# Redesigning an antibody Fv against a streptococcal DUF1642 protein

The target is a DUF1642 domain-containing protein from Streptococcus suis, possibly one domain of a longer chain, and the binder is an antibody Fv. The structures here are computed, and so is every change in binding: each is a prediction, not a measurement.

Target: AWLDGYEVEQEQLYTVEIPNNGGTLILACINHAIKLVDGNKHLPGKFTKESIEYAGFDWALKWAKPAEVE

Starting design: VH: QVQLVQSGAEVKKPGASVKVSCKVSGYNFTNLVIHWVRQAPGKGLEWMGGFMPLISEAIYAQKFQGRVTMTEDTSTDTAYMELSSLRSEDTAVYYCATRSLVDDDESDMGPWGRGTLVTVSS VL: QSALTQPPSASGSPGQSVTISCTGTSSDIGRDYYVSWYQQHPGKAPKLMIYEVSKRPSGVPDRFSGSKSGNTASLTVSGLQAEDEADYYCSSYKPGRIIPVFGTGTKVTVL

Folding the sequences together gives this model.
Amino acid sequence: AWLDGYEVEQEQLYTVEIPNNGGTLILACINHAIKLVDGNKHLPGKFTKESIEYAGFDWALKWAKPAEVE
Amino acid sequence: QVQLVQSGAEVKKPGASVKVSCKVSGYNFTNLVIHWVRQAPGKGLEWMGGFMPLISEAIYAQKFQGRVTMTEDTSTDTAYMELSSLRSEDTAVYYCATRSLVDDDESDMGPWGRGTLVTVSS
Amino acid sequence: QSALTQPPSASGSPGQSVTISCTGTSSDIGRDYYVSWYQQHPGKAPKLMIYEVSKRPSGVPDRFSGSKSGNTASLTVSGLQAEDEADYYCSSYKPGRIIPVFGTGTKVTVL
Repeated sequence: AWLDGYEVEQEQLYTVEIPNNGGTLILACINHAIKLVDGNKHLPGKFTKESIEYAGFDWALKWAKPAEVE
Repeated sequence: QVQLVQSGAEVKKPGASVKVSCKVSGYNFTNLVIHWVRQAPGKGLEWMGGFMPLISEAIYAQKFQGRVTMTEDTSTDTAYMELSSLRSEDTAVYYCATRSLVDDDESDMGPWGRGTLVTVSS
Repeated sequence: QSALTQPPSASGSPGQSVTISCTGTSSDIGRDYYVSWYQQHPGKAPKLMIYEVSKRPSGVPDRFSGSKSGNTASLTVSGLQAEDEADYYCSSYKPGRIIPVFGTGTKVTVL
């Protein structure tokens, strides 16, 4: 039996890391929400642009960097 | 603990401008959103705009676009709100209030200044 | 721009409970929005009573509780006391969004 066609297309993921005195602020997933948190306490999350904007962090996109595939 | 100290009451004539200050202490000023909210006598809370020191940017409520400017001085951890072309309906108490952008701390959200009465009379 | 809708007033007798609603749309108070509640006594600045829908800041008694279902948030004040007579405002926001939406306010009277 043939499977119906499927689309193998991955959305580009981004990390957001903002310079701050004494370190960085980063976007991470905390309790199922994207939040801005201390980069010394958390690892950066990888998010689509759409999810970053949806959480209200469109202003932070100028610090978005493409996440490497790994 | 976060403390907000606002400048004193002002009396202005129509057409003038007013600049209200809000000095913040007890938290990293750069990591806050500083909101400006006014309240006319007997009325509800009206958001005017907010400032983010982290990126040195402000967003203004559409009603005030073109009349309001929100700025800061990071050397003194002070936020400013200037409202121009004053009218009698601008008579209100003007509050600054803060929210931390950084969500991994246990600090309370939403400290408010005590308010600054601005009276506009002819 | 629409404010969140609150009843203009609510009342209860000492020891009773009062629930205040705060209603908007999916685009301003829906599933992924946080809600704060503020108490304001006459002549005073607002004071934060509830944040992130249901969390209480330090020093706020547990007789103040918050919840949200659909596009309606609720503040319940149980065990009413005379000092609970005040105006109450809700506000909705997202973690990154600088622009909050305020409610219209509710005057609570303790009879």

The antibody faces a strand running from A33 to D38, the neighbouring strand residues N20 and L25, and a helical stretch including Y54, A55, F57 and W59. The surface mixes oily residues with lysines, notably K35 and K41. Antibody residues are numbered sequentially along each chain and always carry a VH or VL label; residues without one belong to the target.

Step 1. Is VH T30→N + VH L54→D + VH D103→Y + VL G96→M likely to strengthen binding? In the parent sequence, VH T30 (CDR-H1) grazes N20, and VH L54 (CDR-H2) lies against L25 and W59. VH D103 (CDR-H3) touches K35 and pairs backbone to backbone with L36. VL G96 (CDR-L3) pairs the same way with A55, and its backbone also hydrogen-bonds to W59. Result: No, it probably weakens it, by a large margin. The model finds no reliable placement, so new contacts cannot be read. A charged VH D54 facing oily L25 and W59 may contribute, but four edits came together. The parent stays.

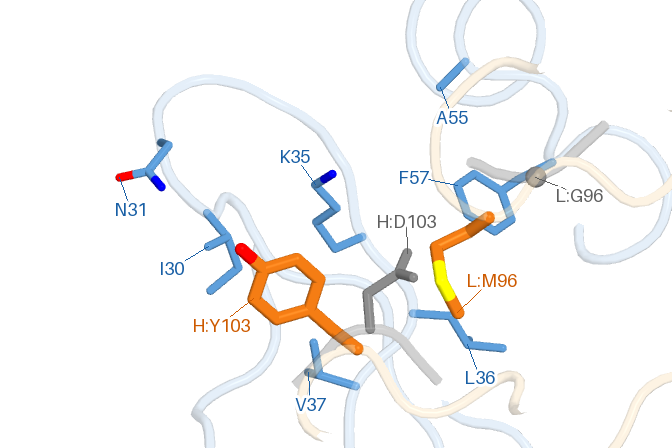
VH D103→Y and VL G96→M near K35, L36, A55 and F57, with the old side chains in gray, the new ones in orange and the target in blue. Each close-up shows one of several predicted models, with close polar atoms joined by dashes; the discussion ignores those that don't recur across predictions.

Step 2. Is VH L101→R tolerated without loss of predicted affinity? VH L101, in CDR-H3, lightly touches L36 and W59. Result: No, affinity is predicted to be lost, and heavily. VH R101 still only brushes L36 and W59, now with F57 as well, and VH E57 loses its salt bridge with K62. This edit was made alone, so the loss is its own. A likely reason is that a charged side chain suits these oily neighbours poorly. The parent is unchanged.

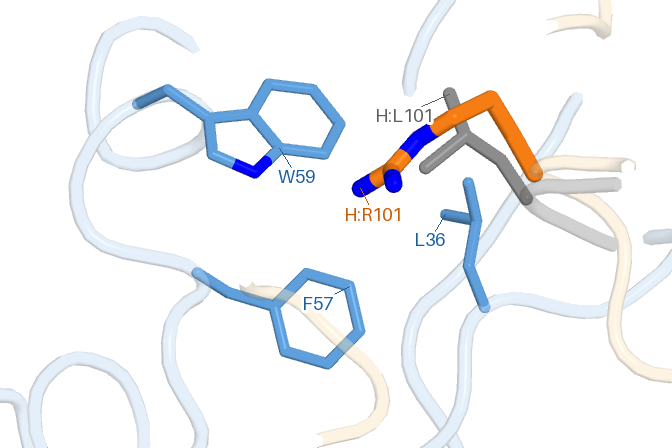
VH L101→R beside L36, F57 and W59.

Step 3. Which better describes the VL P95→I variant: a stronger predicted binder than the parent sequence, or a weaker one? VL P95, in CDR-L3, rests on F57. Result: A weaker one, by prediction. VL I95 leaves F57 and makes only slight contact with A55. Salt bridges from VL E52 to K35 and from VH E57 to K62 also go, as does VL D32's contact with Y54. Isoleucine is oily too, so shape is a likelier cause than polarity. The parent carries on.

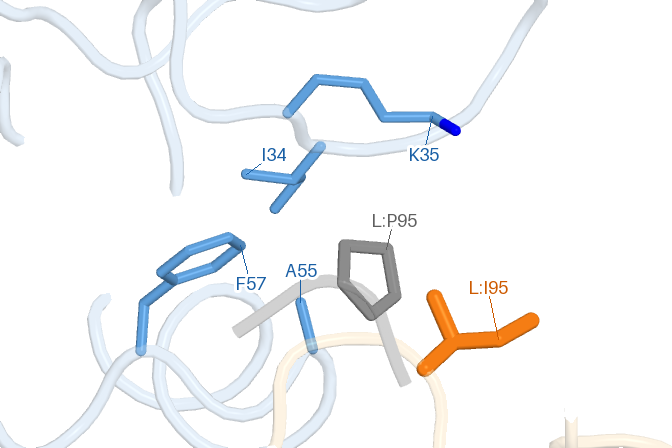
VL P95→I near I34, K35, A55 and F57.

Step 4. Is VH N31→Q + VH L54→R + VH D103→E + VL P95→S likely to strengthen binding? VH N31 (CDR-H1) skims N20 and L25; VH L54 covers L25 and W59; VH D103 touches K35 and pairs with L36; VL P95 sits on F57. Result: No, it probably weakens it, by a large margin. VH Q31 finds no lasting contact, VH R54 trades W59 for N20, and VH E103 loses the L36 pairing. VL S95 keeps F57 and adds a hydrogen bond to the backbone of I34. Swapping oily VH L54 for a charged residue is a plausible contributor, though not an isolated one. The parent stays.

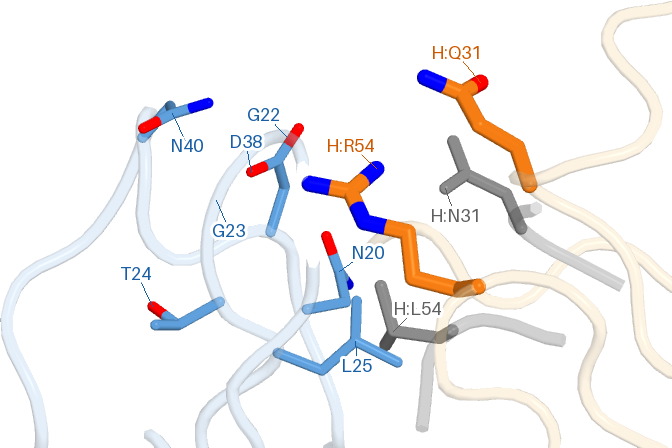
VH N31→Q and VH L54→R near N20, L25 and D38, with the old binder laid onto the new pose.

Step 5. Is VH L54→Y + VH L101→M + VH V102→D + VL G96→N tolerated without loss of predicted affinity? VH L54 covers L25 and W59, VH L101 brushes L36 and W59, and VH V102 (CDR-H3) nestles against L25 and V37. VL G96 holds A55 and W59 through its backbone. Result: No, affinity is predicted to be lost, and heavily. The modelled placement is too uncertain to interpret. Setting a charged VH D102 against L25 and V37 is one possible cause among four edits. The parent is kept.

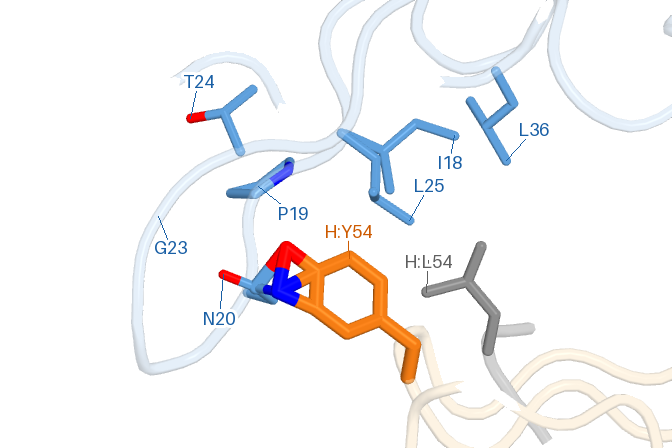
VH L54→Y near I18, N20, L25 and L36.

Step 6. Which better describes the VH I55→M + VH D104→K + VL G96→I variant: a stronger predicted binder than the parent sequence, or a weaker one? VH I55 (CDR-H2) lies on W59 and W63. VH D104 (CDR-H3) touches V37 and K41 and hydrogen-bonds to H42 and the backbone of D38, though its charge sits close to D38's. VL G96 makes its backbone bonds to A55 and W59. Result: A weaker one, by a large predicted margin. Again no dependable pose emerges. A positive VH K104 near K41 could repel it, but the edits cannot be separated. The parent remains.

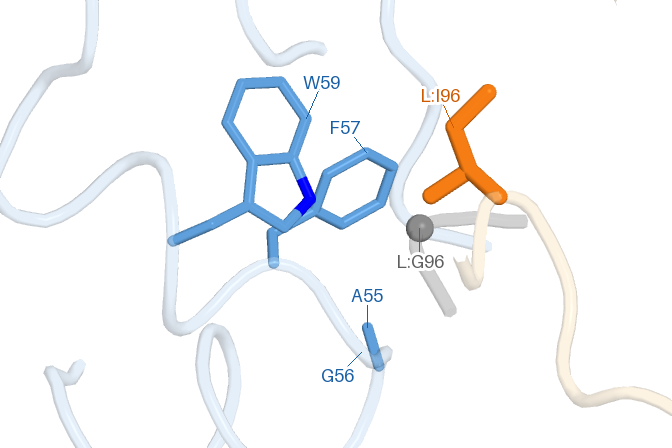
VL G96→I near A55, G56, F57 and W59.

Step 7. Is VH T30→P + VH D103→N + VL D32→T + VL Y34→F likely to strengthen binding? VH T30 grazes N20, and VH D103 touches K35 and pairs with L36. In CDR-L1, VL D32 contacts and hydrogen-bonds to Y54, while VL Y34 lies on K35. Result: No, it probably weakens it, by a large margin. VH N103 keeps both its contacts, and VL F34 keeps K35 and adds A33. VH P30 and VL T32 hold nothing steadily, and VL K94 and VH D104 lose hydrogen bonds to the backbones of Y54 and D38. Lost polar contacts may explain part of this, with no single edit identifiable. The parent stays.

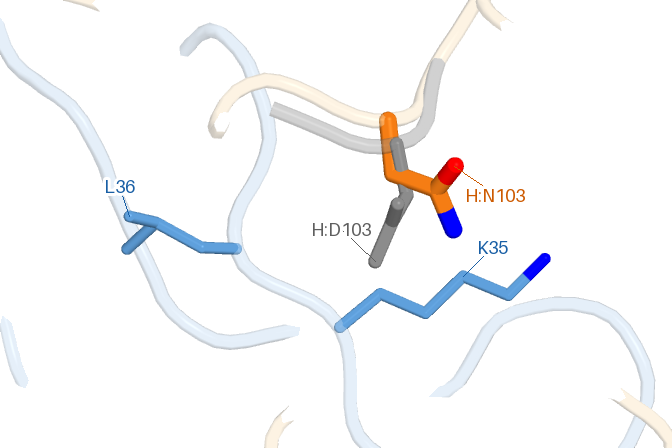
VH D103→N beside K35 and L36.

Step 8. Is VH M52→K + VH I55→A + VL G96→V tolerated without loss of predicted affinity? VH M52 (CDR-H2) rests on W59, VH I55 on W59 and W63, and VL G96 bonds to A55 and W59 through its backbone. Result: No, affinity is predicted to be lost. The whole binder shifts. VH K52 and VH A55 still meet W59, and VH A55 gains a backbone hydrogen bond to K62. VL V96 touches A55 but loses both backbone bonds, perhaps because its side chain needs room that glycine does not. The edits came together, so this is tentative. The parent carries on.

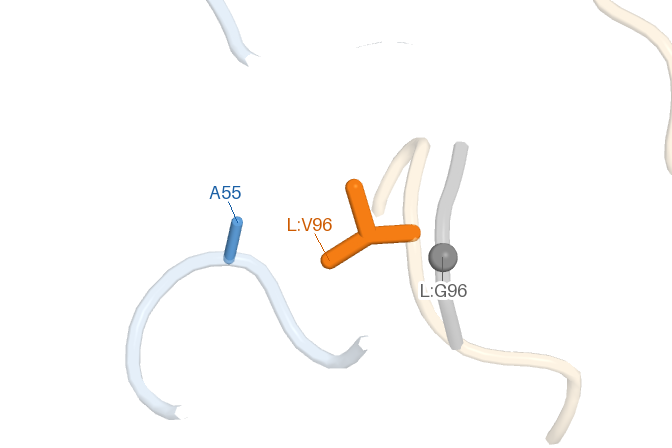
VL G96→V beside A55, with the old binder laid onto the new pose.

Step 9. Which better describes the VH L54→F + VH I55→R + VH D104→P variant: a stronger predicted binder than the parent sequence, or a weaker one? VH L54 covers L25 and W59, VH I55 lies on W59 and W63, and VH D104 reaches V37, K41, H42 and the backbone of D38. Result: A weaker one, by a large predicted margin. VH F54 even adds I18, and VH R55 keeps both tryptophans but brings its positive charge near K62. VH P104 gives up the old contacts for a backbone hydrogen bond to K35. Charge is the likely problem: a positive one added near K62, a negative one removed near K41. The parent is unchanged.

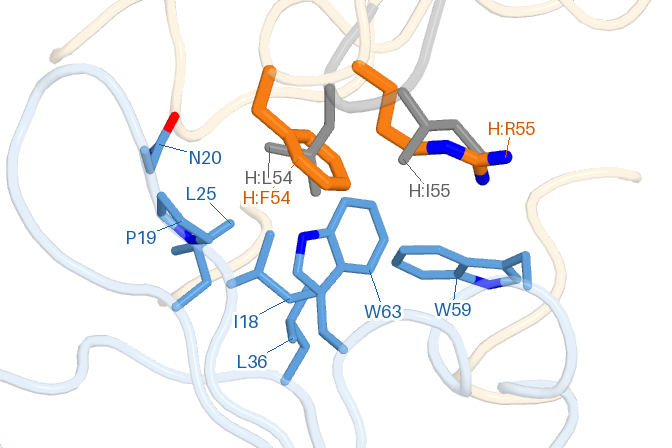
VH L54→F and VH I55→R near I18, L25, W59 and W63.

Step 10. Is VH L101→I + VH V102→L + VL R97→L likely to strengthen binding? VH L101 brushes L36 and W59, VH V102 sits against L25 and V37, and VL R97 (CDR-L3) skims A55 and G56. Result: No, it probably weakens it. Yet VH I101 lies firmly on L36, VH L102 adds L36 to its contacts, and VL L97 touches what arginine did. The visible cost is nearby, where VH D104 drops its hydrogen bonds to H42 and the backbone of D38. The contacts do not fully explain the result. The parent stays.

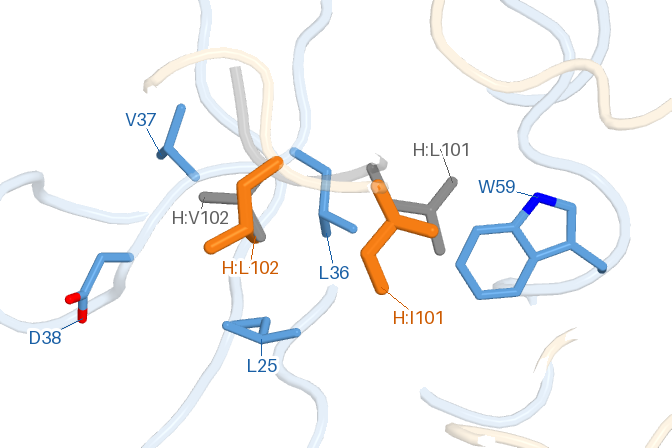
VH L101→I and VH V102→L near L25, L36, V37 and W59.

Step 11. Is VH L54→G + VH L101→I + VL G96→L tolerated without loss of predicted affinity? VH L54 covers L25 and W59, VH L101 brushes L36 and W59, and VL G96 makes backbone bonds to A55 and W59. Result: No, affinity is predicted to be lost, and heavily. The model cannot place this variant with confidence. Glycine at VH 54 has no side chain to cover L25 and W59, which may matter, but the edits are not separable. The parent remains.

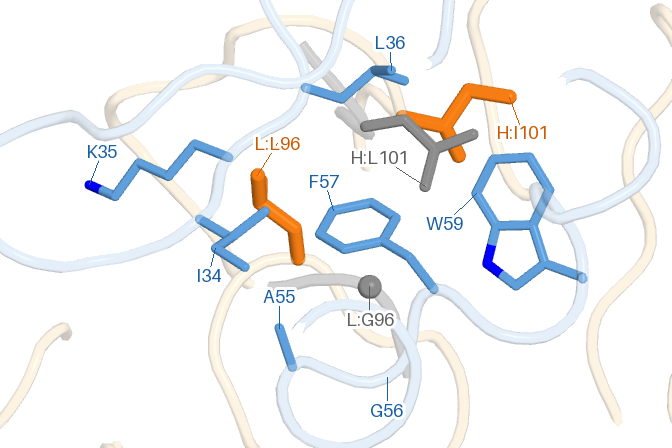
VH L101→I and VL G96→L near L36, A55, F57 and W59, with the variant laid onto the earlier design's pose.

Step 12. Which better describes the VH D104→E + VL D32→K + VL Y34→D + VL K94→Y variant: a stronger predicted binder than the parent sequence, or a weaker one? VH D104 reaches V37, K41, H42 and D38; VL D32 holds Y54; VL Y34 lies on K35. VL K94 (CDR-L3) touches A55 and hydrogen-bonds to the backbone of Y54. Result: A weaker one, by prediction. VH E104 keeps V37 and H42 but not K41, and all three new VL residues lack steady contacts. VL R31 moves onto Y54, while VL E52 loses K35. The light chain's thinner contact is the likeliest reason, shared among its edits. The parent is kept.

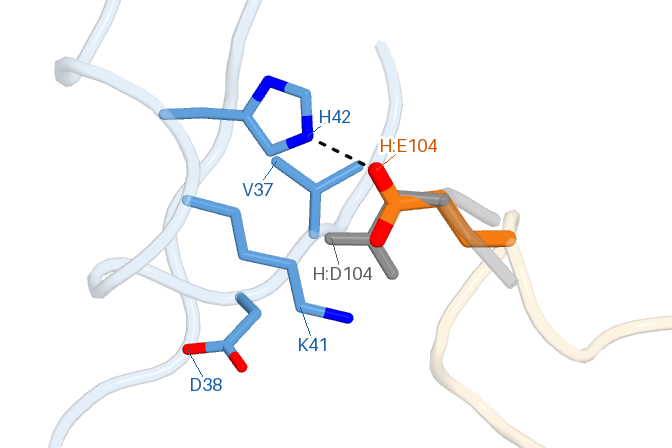
VH D104→E near V37, D38, K41 and H42.

Step 13. Is VL K94→I likely to strengthen binding? VL K94 touches A55 and hydrogen-bonds to the backbone of Y54. Result: Yes, likely. VL I94 gives up that hydrogen bond but stays on A55, and the salt bridge between VH E57 and K62 disappears too. An oily side chain probably suits A55 better than a charged one. The edit stands alone, so the predicted gain is its own. VL I94 enters the parent sequence.

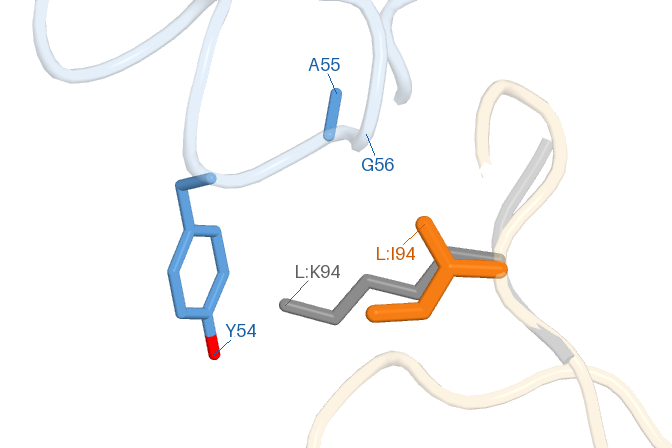
VL K94→I near Y54, A55 and G56.

Step 14. Is VH T30→G + VH D103→V + VL I94→R + VL P95→I tolerated without loss of predicted affinity? In the new parent, VH T30 grazes N20, VH D103 pairs with L36 and now forms a salt bridge with K35, VL I94 covers A55, and VL P95 lightly touches I34, A55 and F57. Result: No, affinity is predicted to be lost, and heavily. VH V103 keeps K35 and the L36 pairing without the salt bridge. VL R94 leaves A55 for Y54, and VL I95 moves to K35. Returning a positive charge to VL 94 may hurt, but the blame is shared. The parent stays.

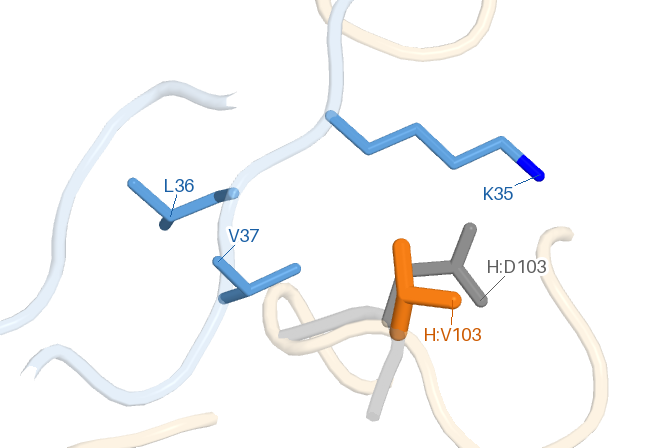
VH D103→V near K35, L36 and V37.

Step 15. Which better describes the VH N31→Y + VH D103→V + VH D105→G + VL R97→S variant: a stronger predicted binder than the parent sequence, or a weaker one? VH N31 skims N20 and L25, and VH D103 holds K35 and L36. VH D105 (CDR-H3) has no steady contact in this parent, and VL R97 brushes E53, Y54 and G56. Result: A stronger binder, by prediction. VH Y31 hydrogen-bonds to N20 and covers L25, while VH V103 keeps K35 and the L36 pairing. VH D104 moves away from D38's like charge into a salt bridge with K41. Tyrosine's mix of ring and hydroxyl suits N20 and L25, a probable but unisolated help. All four edits join the parent.

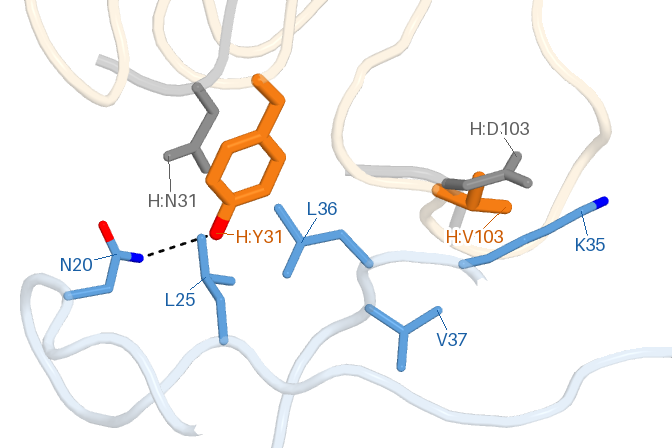
VH N31→Y and VH D103→V near N20, L25, K35 and L36.

Step 16. Is VH Y31→H + VL R31→T + VL G96→L likely to strengthen binding? VH Y31 holds N20 and L25. VL R31 (CDR-L1) lies on Y54 and hydrogen-bonds to it through both backbone and side chain. VL G96 bonds to A55 and W59 through its backbone. Result: No, it probably weakens it, by a large margin. VH H31 keeps its contacts, but VL T31 has none that last, and VL L96 swaps its backbone bonds for contact with K35 and F57. VL Y34 and VL E52 also leave K35. The lost light-chain hydrogen bonds are the likely cause, with two edits sharing them. The parent remains.

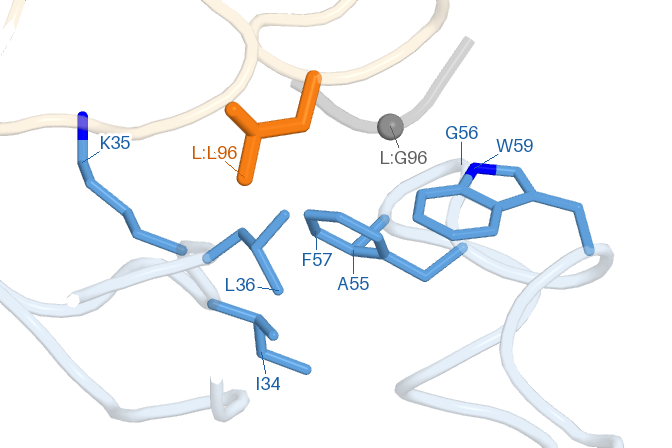
VL G96→L near K35, A55, F57 and W59.

Step 17. Is VH L101→I + VH D104→P + VL E52→Q tolerated without loss of predicted affinity? VH L101 now lies on L36 and W59, VH D104 forms a salt bridge with K41, and VL E52 (CDR-L2) forms one with K35. Result: No, affinity is predicted to be lost. VH I101 keeps only L36, and neither VH P104 nor VL Q52 holds the target steadily. VH E57 regains K62, but VH Y31 loses its hydrogen bond to N20. Removing two negative charges that face lysines is the likely reason, though VH I101 may contribute. The parent carries on.

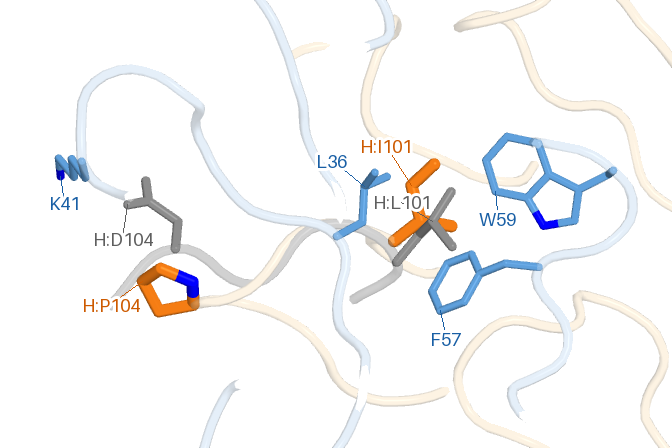
VH L101→I and VH D104→P near L36, K41, F57 and W59.

Step 18. Which better describes the VH S56→G + VH E106→D + VL P100→W variant: a stronger predicted binder than the parent sequence, or a weaker one? VH S56 (CDR-H2), VH E106 (CDR-H3) and VL P100 (CDR-L3) all lack steady target contacts. Result: A stronger binder, by prediction. The new residues do not touch the target either. Instead VL Y33 (CDR-L1) settles on A33 and Y54 and hydrogen-bonds to the backbone of I34. Any benefit is therefore probably indirect, and the contacts do not show which edit brings it. All three are carried forward.

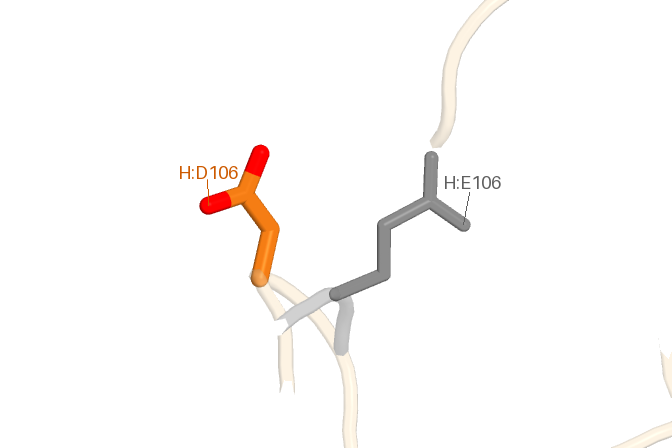
VH E106→D, with no target residue close enough to be drawn.

The last parent is the best design overall, predicted to bind far more strongly than the start. It carries VH N31→Y, S56→G, D103→V, D105→G and E106→D, with VL K94→I, R97→S and P100→W.

Final design: VH: QVQLVQSGAEVKKPGASVKVSCKVSGYNFTYLVIHWVRQAPGKGLEWMGGFMPLIGEAIYAQKFQGRVTMTEDTSTDTAYMELSSLRSEDTAVYYCATRSLVVDGDSDMGPWGRGTLVTVSS VL: QSALTQPPSASGSPGQSVTISCTGTSSDIGRDYYVSWYQQHPGKAPKLMIYEVSKRPSGVPDRFSGSKSGNTASLTVSGLQAEDEADYYCSSYIPGSIIWVFGTGTKVTVL

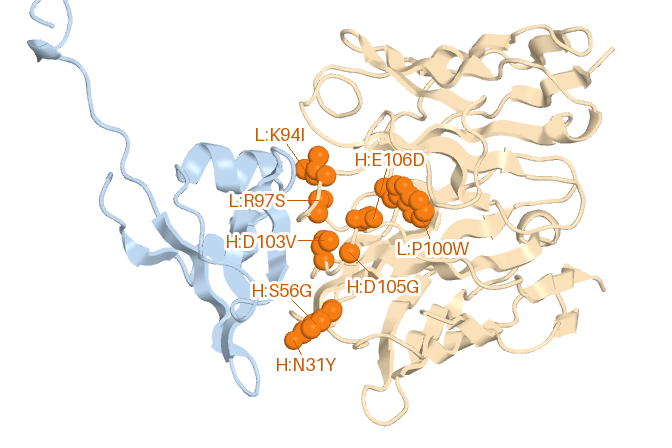
The whole final complex, with the target in pale blue, the binder in pale orange and the side chains that differ from the start as orange spheres.

What does this target want from a binder? The predictions favor an oily heavy-chain patch: VH M52, L54 and I55 over W59, with L54 also reaching L25, and VH L101 and V102 against L25, L36, V37 and W59. Arginine at VH 101 is the clearest thing to avoid, since it was tested alone. Every replacement of VH L54 fell in a losing group, even oily phenylalanine, so leucine is the safer choice, though never tested by itself. Tyrosine at VH 31 fits N20 and L25.

The lysines call for negative charge, from VL E52 facing K35 and VH D104 facing K41. Position VH 103 is more forgiving: valine keeps K35 and the L36 pairing, and appears in both a losing and a winning group.

On the light chain, VL 94 favors isoleucine over lysine beside A55, and VL P95 is better left alone than changed to isoleucine. VL G96 is best kept as glycine: its backbone bonds to A55 and W59, and all the larger residues tried there came in losing groups. VL R31 and Y33 add polar and aromatic contact around Y54. Changes away from the interface can help too, but here the contacts offer no rule for choosing them.